Designing a nanobody against a helical metal-sensitive regulator

How does a binder grip helices whose surface is mostly polar and charged? The site on this metal-sensitive transcriptional regulator from Candidatus Dojkabacteria mixes arginine, lysine, glutamate, glutamine and serine with a few nonpolar residues, so any partner must compete with water for it. Every structure here, and every gain, loss or tie, is a computational estimate rather than a measurement.

Target sequence: MPRKGPSTLQERLHRIEGQVRGVEKLLNNSESTEKISVQIQAIISSLESVKIEIIKKQLKEELNRSVESVESLIDKIK

Starting nanobody: QVQLQESGGGLVQAGGSLRLSCAASGRLSGLDLVGWYRQAPGKERELVATITSDGFTNYADSVRGRFTIARDNAKNTVYLQMNSLNPEDTAVYYCNALRWTRDGDLDGLYWGQGTQVTVSS

The two are predicted to dock like this:
Amino acid sequence: MPRKGPSTLQERLHRIEGQVRGVEKLLNNSESTEKISVQIQAIISSLESVKIEIIKKQLKEELNRSVESVESLIDKIK
Amino acid sequence: QVQLQESGGGLVQAGGSLRLSCAASGRLSGLDLVGWYRQAPGKERELVATITSDGFTNYADSVRGRFTIARDNAKNTVYLQMNSLNPEDTAVYYCNALRWTRDGDLDGLYWGQGTQVTVSS
């Protein structure tokens, strides 16, 4: 299935959940320590990206509220 | 099978810049996560930066603000722009990529051969 626009935070977290289960399978199959370690590092990196995106979203919402407040004050000036 | 080939390493003075390239023999767009690791003499290999297929980036704290990872799917290449280099950045830099199935199982794991970066004072 072709990739569409940017994934939602919920979709990204859902994929990470599956990737964690994939690590469990690697452990059960006695896969190499290197393969398991790199996979875990990738999951950590993915979670860090989600955290940063949550912070960015919160900052954008605060900025937008500030802009709307200023616009409202300007509209009151005649 | 995907093969990764790094280039762009070399000797640079402290404060200088380098851009590393990682060319993929297969389709870069089919790789879920591409990144750079480095290994300094006497140290373990450490993560430097990653970029997802969606373009989300992550960086080690030691390089945040100095290094930038970017991907160009049309050229099948991932870049690491390294600015404000210091001797602590001296290492062999490795390109790494992985692919997951839709269920989250590891479907492919690939390493490049590495490129040497040496930063002199």

Numbering runs sequentially along each chain, not by an antibody scheme. Each design alters the incumbent, the best design so far.

Do F56M and L106R together raise, lower or preserve predicted binding? They lower it. In the incumbent, F56 in CDR2 rests on target R12, and L106 in CDR3 lies against target K35 and Q39. The variant has no reliable pose. Losing a ring and placing a positive charge near a lysine could both hurt, but their shares are unknown.

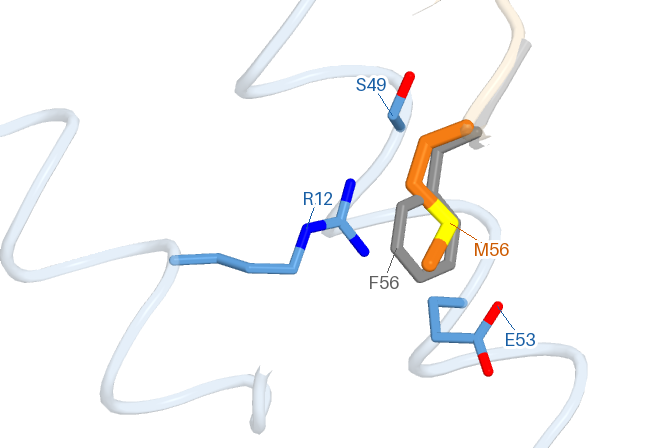
F56M overlaid on the earlier pose near target R12, S49 and E53, with the old side chain gray, the new one orange and target residues blue. Each close-up shows one of several predicted models, with close polar atoms joined by dashes; the text follows the consensus of the predictions, so the two can differ.

Is it true that L106Q and the incumbent bind about equally in the model? No, the variant binds worse, and its placement is uncertain. Leucine probably covers the carbon stems of target K35 and Q39 better than a polar amide can.

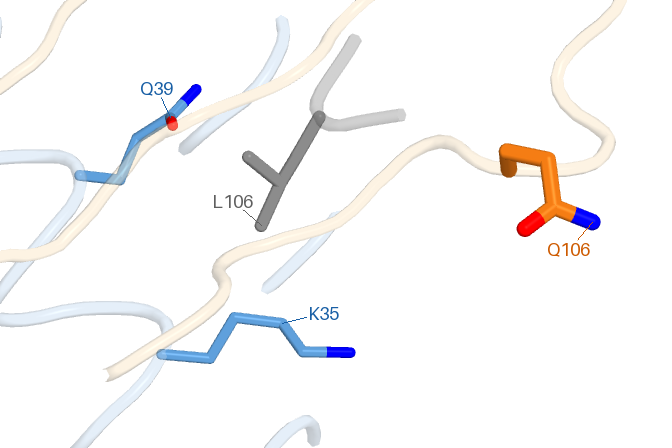
L106Q overlaid on the earlier pose near target K35 and Q39.

Briefly, what does G104K do to predicted binding? It impairs it. This CDR3 glycine only grazes target G18, Q19, G22 and Q39, and with lysine no dependable pose emerges. The loop may need glycine's small size or backbone freedom.

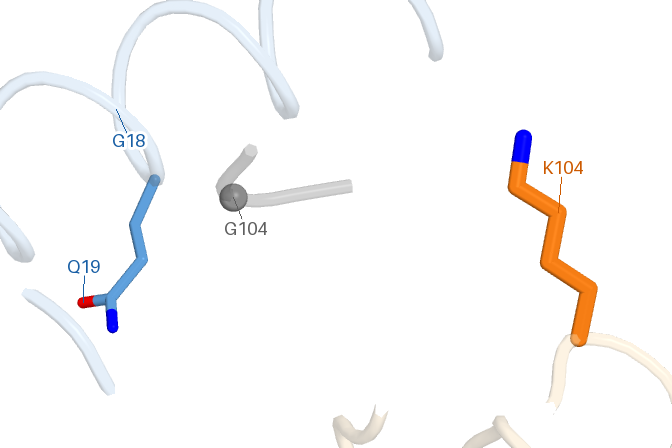
G104K overlaid on the earlier pose near target G18 and Q19.

What happens to computed affinity with D105G? It falls. D105 in CDR3 touches target K25 and forms a salt bridge with it. Glycine can do neither and may loosen the loop, which could explain why the variant finds no convincing pose.

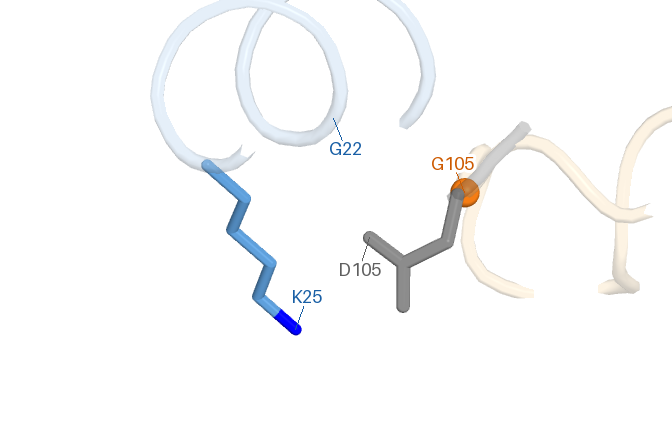
D105G near target G22 and K25.

True or false: would N58G with R102H cost some predicted binding? False, binding is about retained, and the incumbent stays. N58 in CDR2 lies against target E48, whereas glycine only brushes target S45. R102 in CDR3 skims target M1, and histidine makes no lasting contact. Binder W100 stops packing on target Q39, but binder F56 gains target P6 and S7, perhaps offsetting the losses.

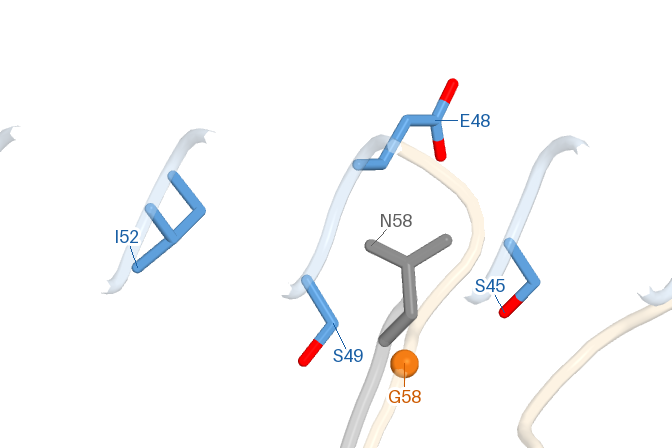
N58G near target S45, E48, S49 and I52.

Does L106N raise, lower or preserve modelled binding? It lowers it, leaving no trustworthy pose. Asparagine is close to leucine in size, so the patch at target K35 and Q39 seems to need nonpolar surface as well as fit.

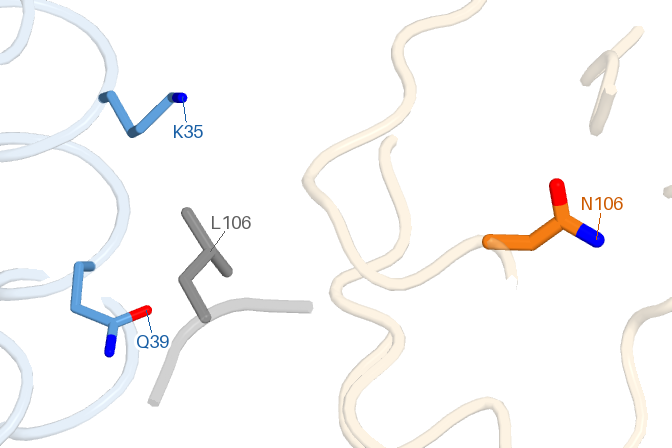
L106N overlaid on the earlier pose near target K35 and Q39.

Is the variant with F56M and G104K expected to match the incumbent? No, it is predicted to bind worse and cannot be placed reliably. It gives up the ring on target R12 and adds bulk near target Q19. G104K is harmful alone, so this says little about methionine.

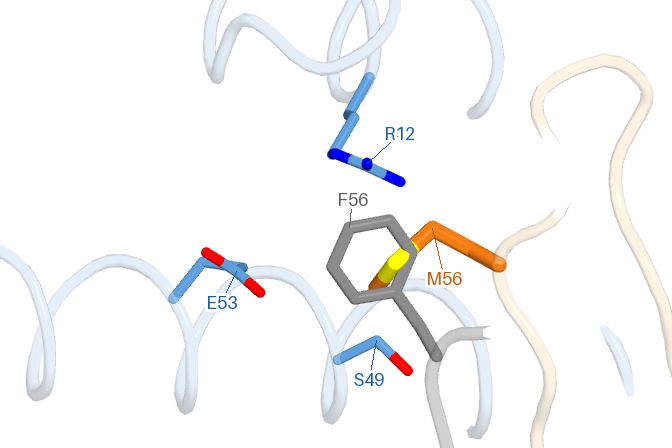
F56M near target R12, S49 and E53.

In short, how does F56W affect predicted binding? It improves it, and this design becomes the incumbent. Tryptophan keeps the contact with target R12 and also reaches target E53. Its broader ring plausibly covers more of these long side chains, outweighing the loss of binder W100's packing on target Q39.

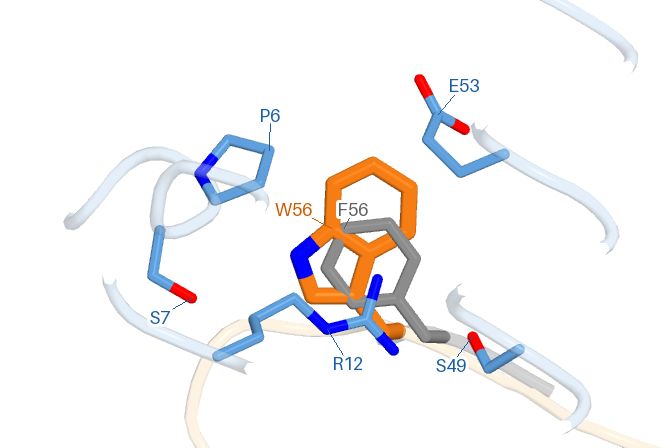
F56W near target P6, S7, R12, S49 and E53.

What do V34L and W56F do to computed affinity? They reduce it. Binder position 34, in CDR1, has no stable target contact with either residue. The pose moves, and the smaller ring at 56 trades target R12 and E53 for E48, S49 and I52. The result fits a preference for tryptophan over phenylalanine, though V34L may contribute.

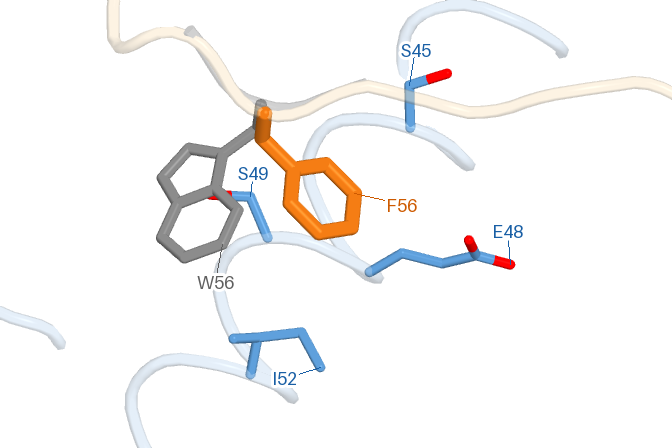
W56F near target S45, E48, S49 and I52, with the old binder overlaid on the new pose.

Would D32N cost the binder some predicted binding? Yes, binding is lost. Neither residue at this CDR1 position holds a contact with the target, and binder W100 and L109 actually gain packing on target Q39 and V38, respectively. The contacts do not explain the drop.

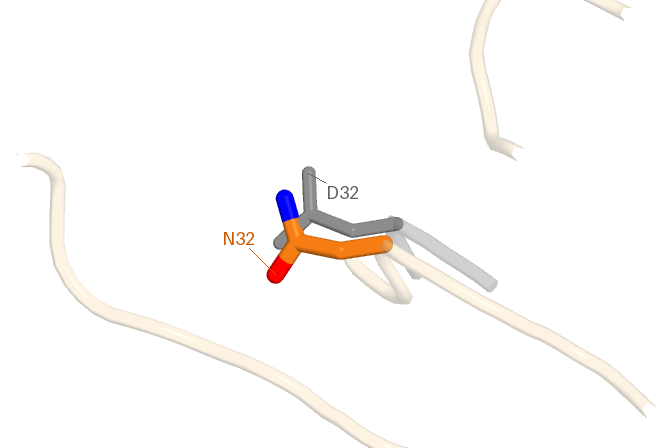
D32N, with no target residue near enough to draw.

Is modelled binding raised, lowered or preserved by W56H? It is lowered, and the pose becomes uncertain. Histidine's smaller, more polar ring is probably a poor substitute for tryptophan's broad face against target R12 and E53.

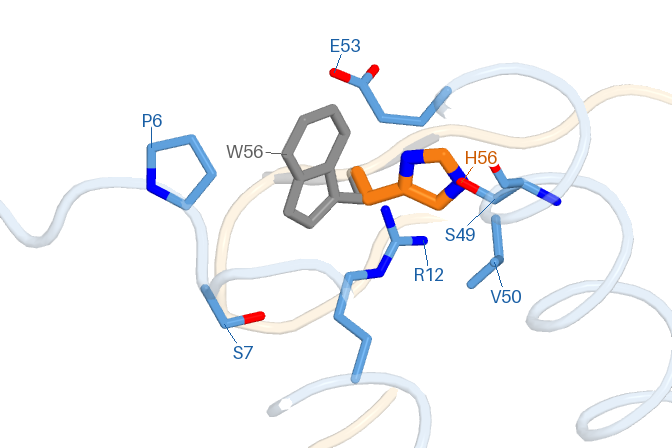
W56H overlaid on the earlier pose near target R12, S49 and E53.

Does the claim hold that T57S with L106D binds about as well as the incumbent? No, it is predicted to bind worse. T57 in CDR2 grazes target S49 and L106 lies on target K35 and Q39, but neither replacement keeps a contact. The binder shifts, and its W56 leaves target E53. The effects are not separable, though aspartate evidently forms no salt bridge with the target lysine.

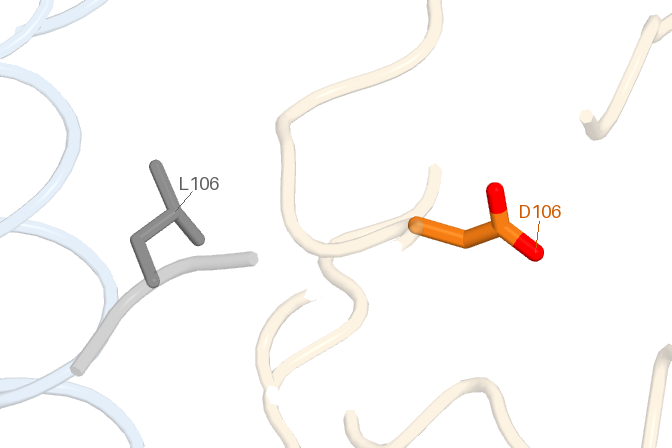
L106D with the old binder overlaid on the new pose and no target residue near enough to draw.

Briefly, what of N58W with L109K? Predicted binding is severely impaired, with no credible pose. In this incumbent, binder N58 hydrogen-bonds to target S45 and E48, and L109 in CDR3 rests on target K35. Tryptophan may crowd the first site and lysine may repel the target's lysine; either could dominate.

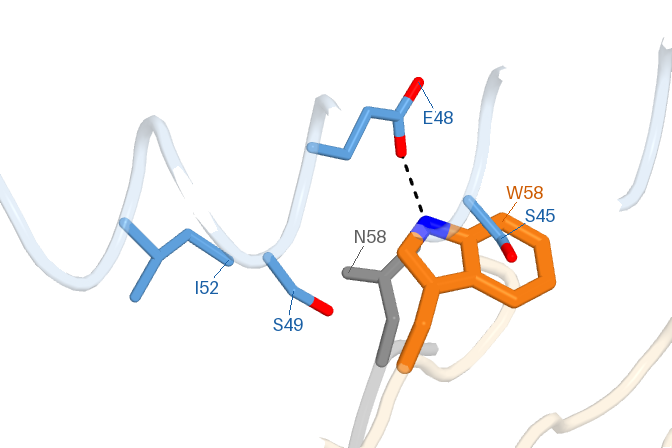
N58W near target S45, E48, S49 and I52.

What does L109F do to computed affinity? It raises it, giving a new incumbent. Leucine packs only on target K35, while phenylalanine spans target E34, K35 and V38. The ring likely gains by covering the valine and the stems of its charged neighbors. Binder L98 also picks up target Q39, although binder W100 loses target A42.

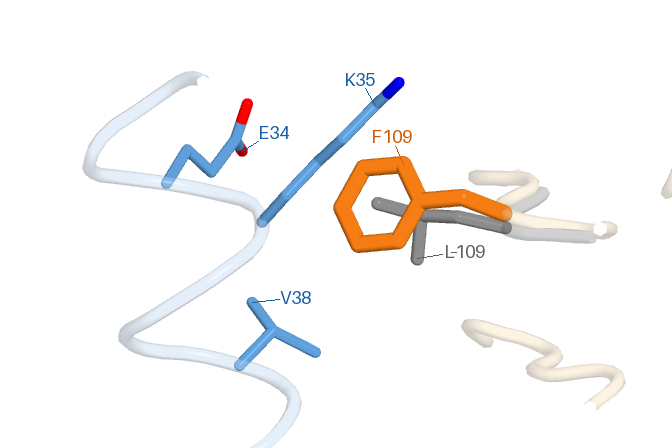
L109F near target E34, K35 and V38.

Is it true that T52L with W100Y would sacrifice predicted binding? No, the design gains binding and takes over as incumbent. In CDR2, T52 hardly reaches target R12, whereas leucine sits on target S45. In CDR3, tyrosine keeps tryptophan's packing on target Q19, drops its hydrogen bond to target Q39, and adds contact with target A42 and a backbone hydrogen bond to target R15.

The pose shifts too: binder T50 loses its hold on target S45, while binder D32 and D54 form salt bridges with target R15 and R12, respectively. This charge pairing may help, and neither change can be credited alone.

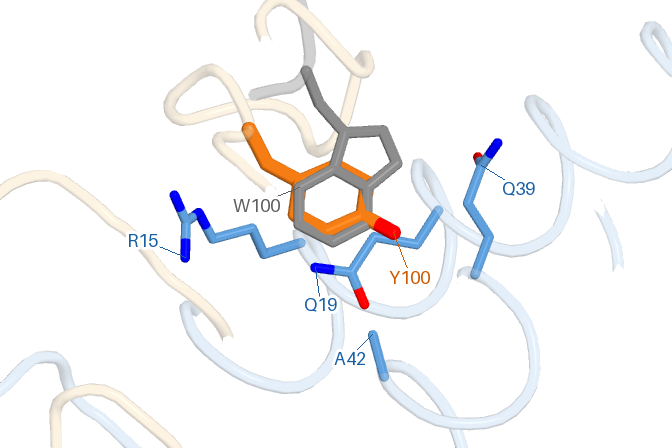
W100Y near target R15, Q19, Q39 and A42.

Do L33M and W56Y raise, lower or preserve modelled binding? They raise it, and both are carried forward. In CDR1, methionine keeps leucine's contact with target A42 and extends to Q41. Binder W56 by now lies along target S45, E48, S49 and I52, hydrogen-bonding to E48, and tyrosine does the same. Binder N58 loses its bond to E48. Methionine's reach is a plausible benefit, but it is not tested alone.

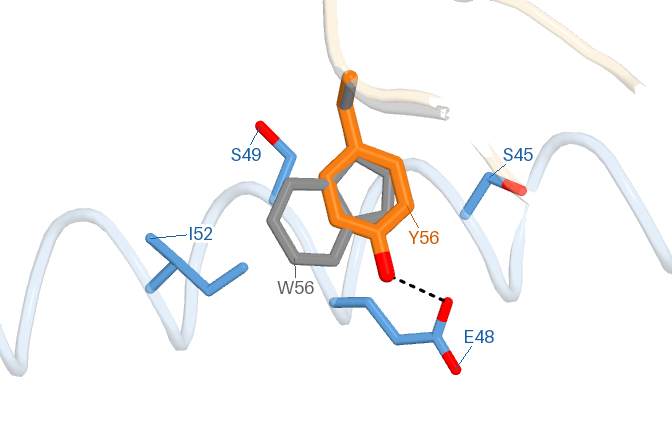
W56Y near target S45, E48, S49 and I52.

Are the incumbent and a variant with T50P and Y100A predicted to bind equally? No, the variant binds worse. At the start of CDR2, T50 skims target Q41 and S45, and proline only S45. Alanine at 100 keeps the backbone bond to target R15 but loses the packing on Q19, and binder G104 loses its backbone bond to that glutamine. A regained salt bridge from binder D105 to target K25 does not make up the difference. The missing ring may be responsible, or proline may strain the backbone.

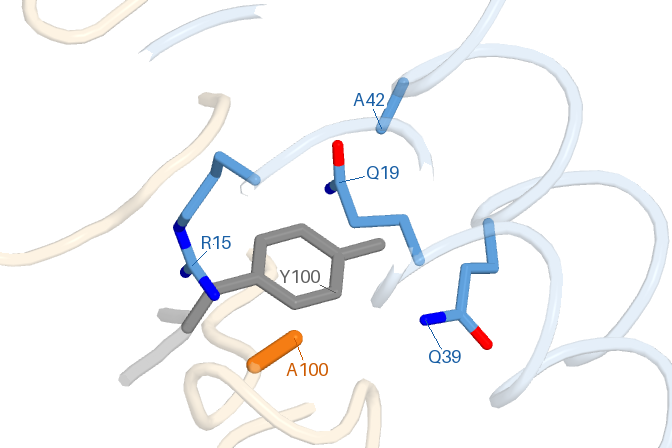
Y100A near target R15, Q19, Q39 and A42.

In brief, how do Y56W and F109L affect predicted binding? They impair it. Tryptophan covers the same target residues as tyrosine but here lacks the hydrogen bond to target E48, which binder N58 now supplies. Leucine keeps target K35 and loses V38. That agrees with phenylalanine's earlier advantage, so the cost of Y56W itself remains unclear.

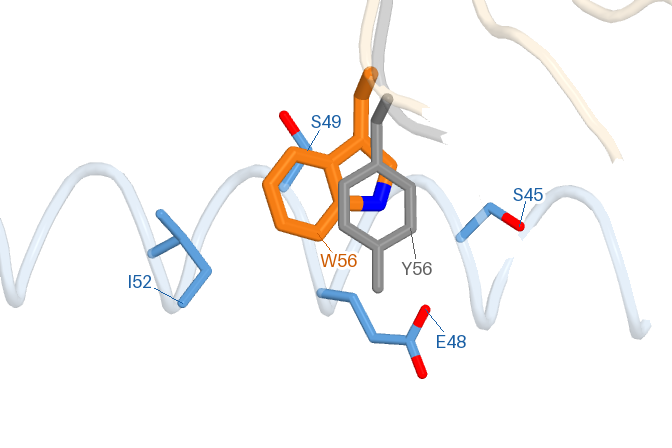
Y56W near target S45, E48, S49 and I52.

The best design overall carries L33M, T52L, F56Y, W100Y and L109F. It is predicted to bind far better than the starting nanobody, with a confidently modelled interface.

Final sequence: QVQLQESGGGLVQAGGSLRLSCAASGRLSGLDMVGWYRQAPGKERELVATILSDGYTNYADSVRGRFTIARDNAKNTVYLQMNSLNPEDTAVYYCNALRYTRDGDLDGFYWGQGTQVTVSS

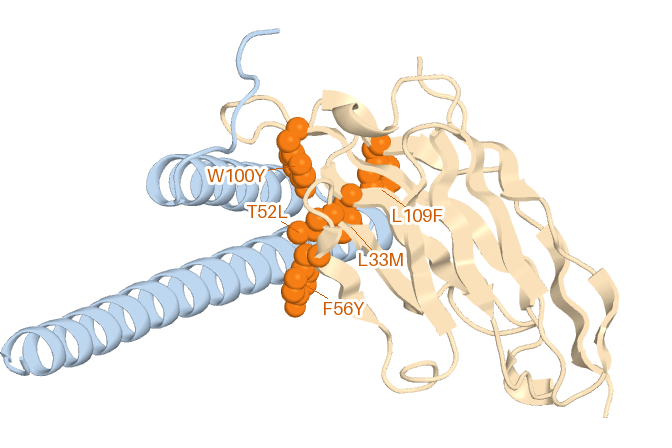
The final complex, with the target pale blue, the binder pale orange and side chains that differ from the start as orange spheres.

So what does this target want? The predictions favor broad side chains laid along its helices: tyrosine or tryptophan at binder position 56, which ends up on the target's S45 to I52 stretch, phenylalanine at 109 over target K35 and V38, and leucine at 106 against target Q39. Binder Y100 on target Q19, M33 on Q41 and A42, and L52 on S45 also belong to the favored design, though each arrives with another change.

Charge pairs complete the modelled interface, with binder D32 and D54 meeting target R15 and R12, and framework R45 meeting target E34. Framework Y37, L47 and W111 and CDR3 L98 add packing, while the binder backbone at 100, 101 and 104 hydrogen-bonds to target R15 and Q19.

The predictions argue against polar or charged residues at binder 106, histidine at 56, lysine at 104, the pairing of N58W with L109K, and removing the acid at 32 or, at least in the starting pose, at 105.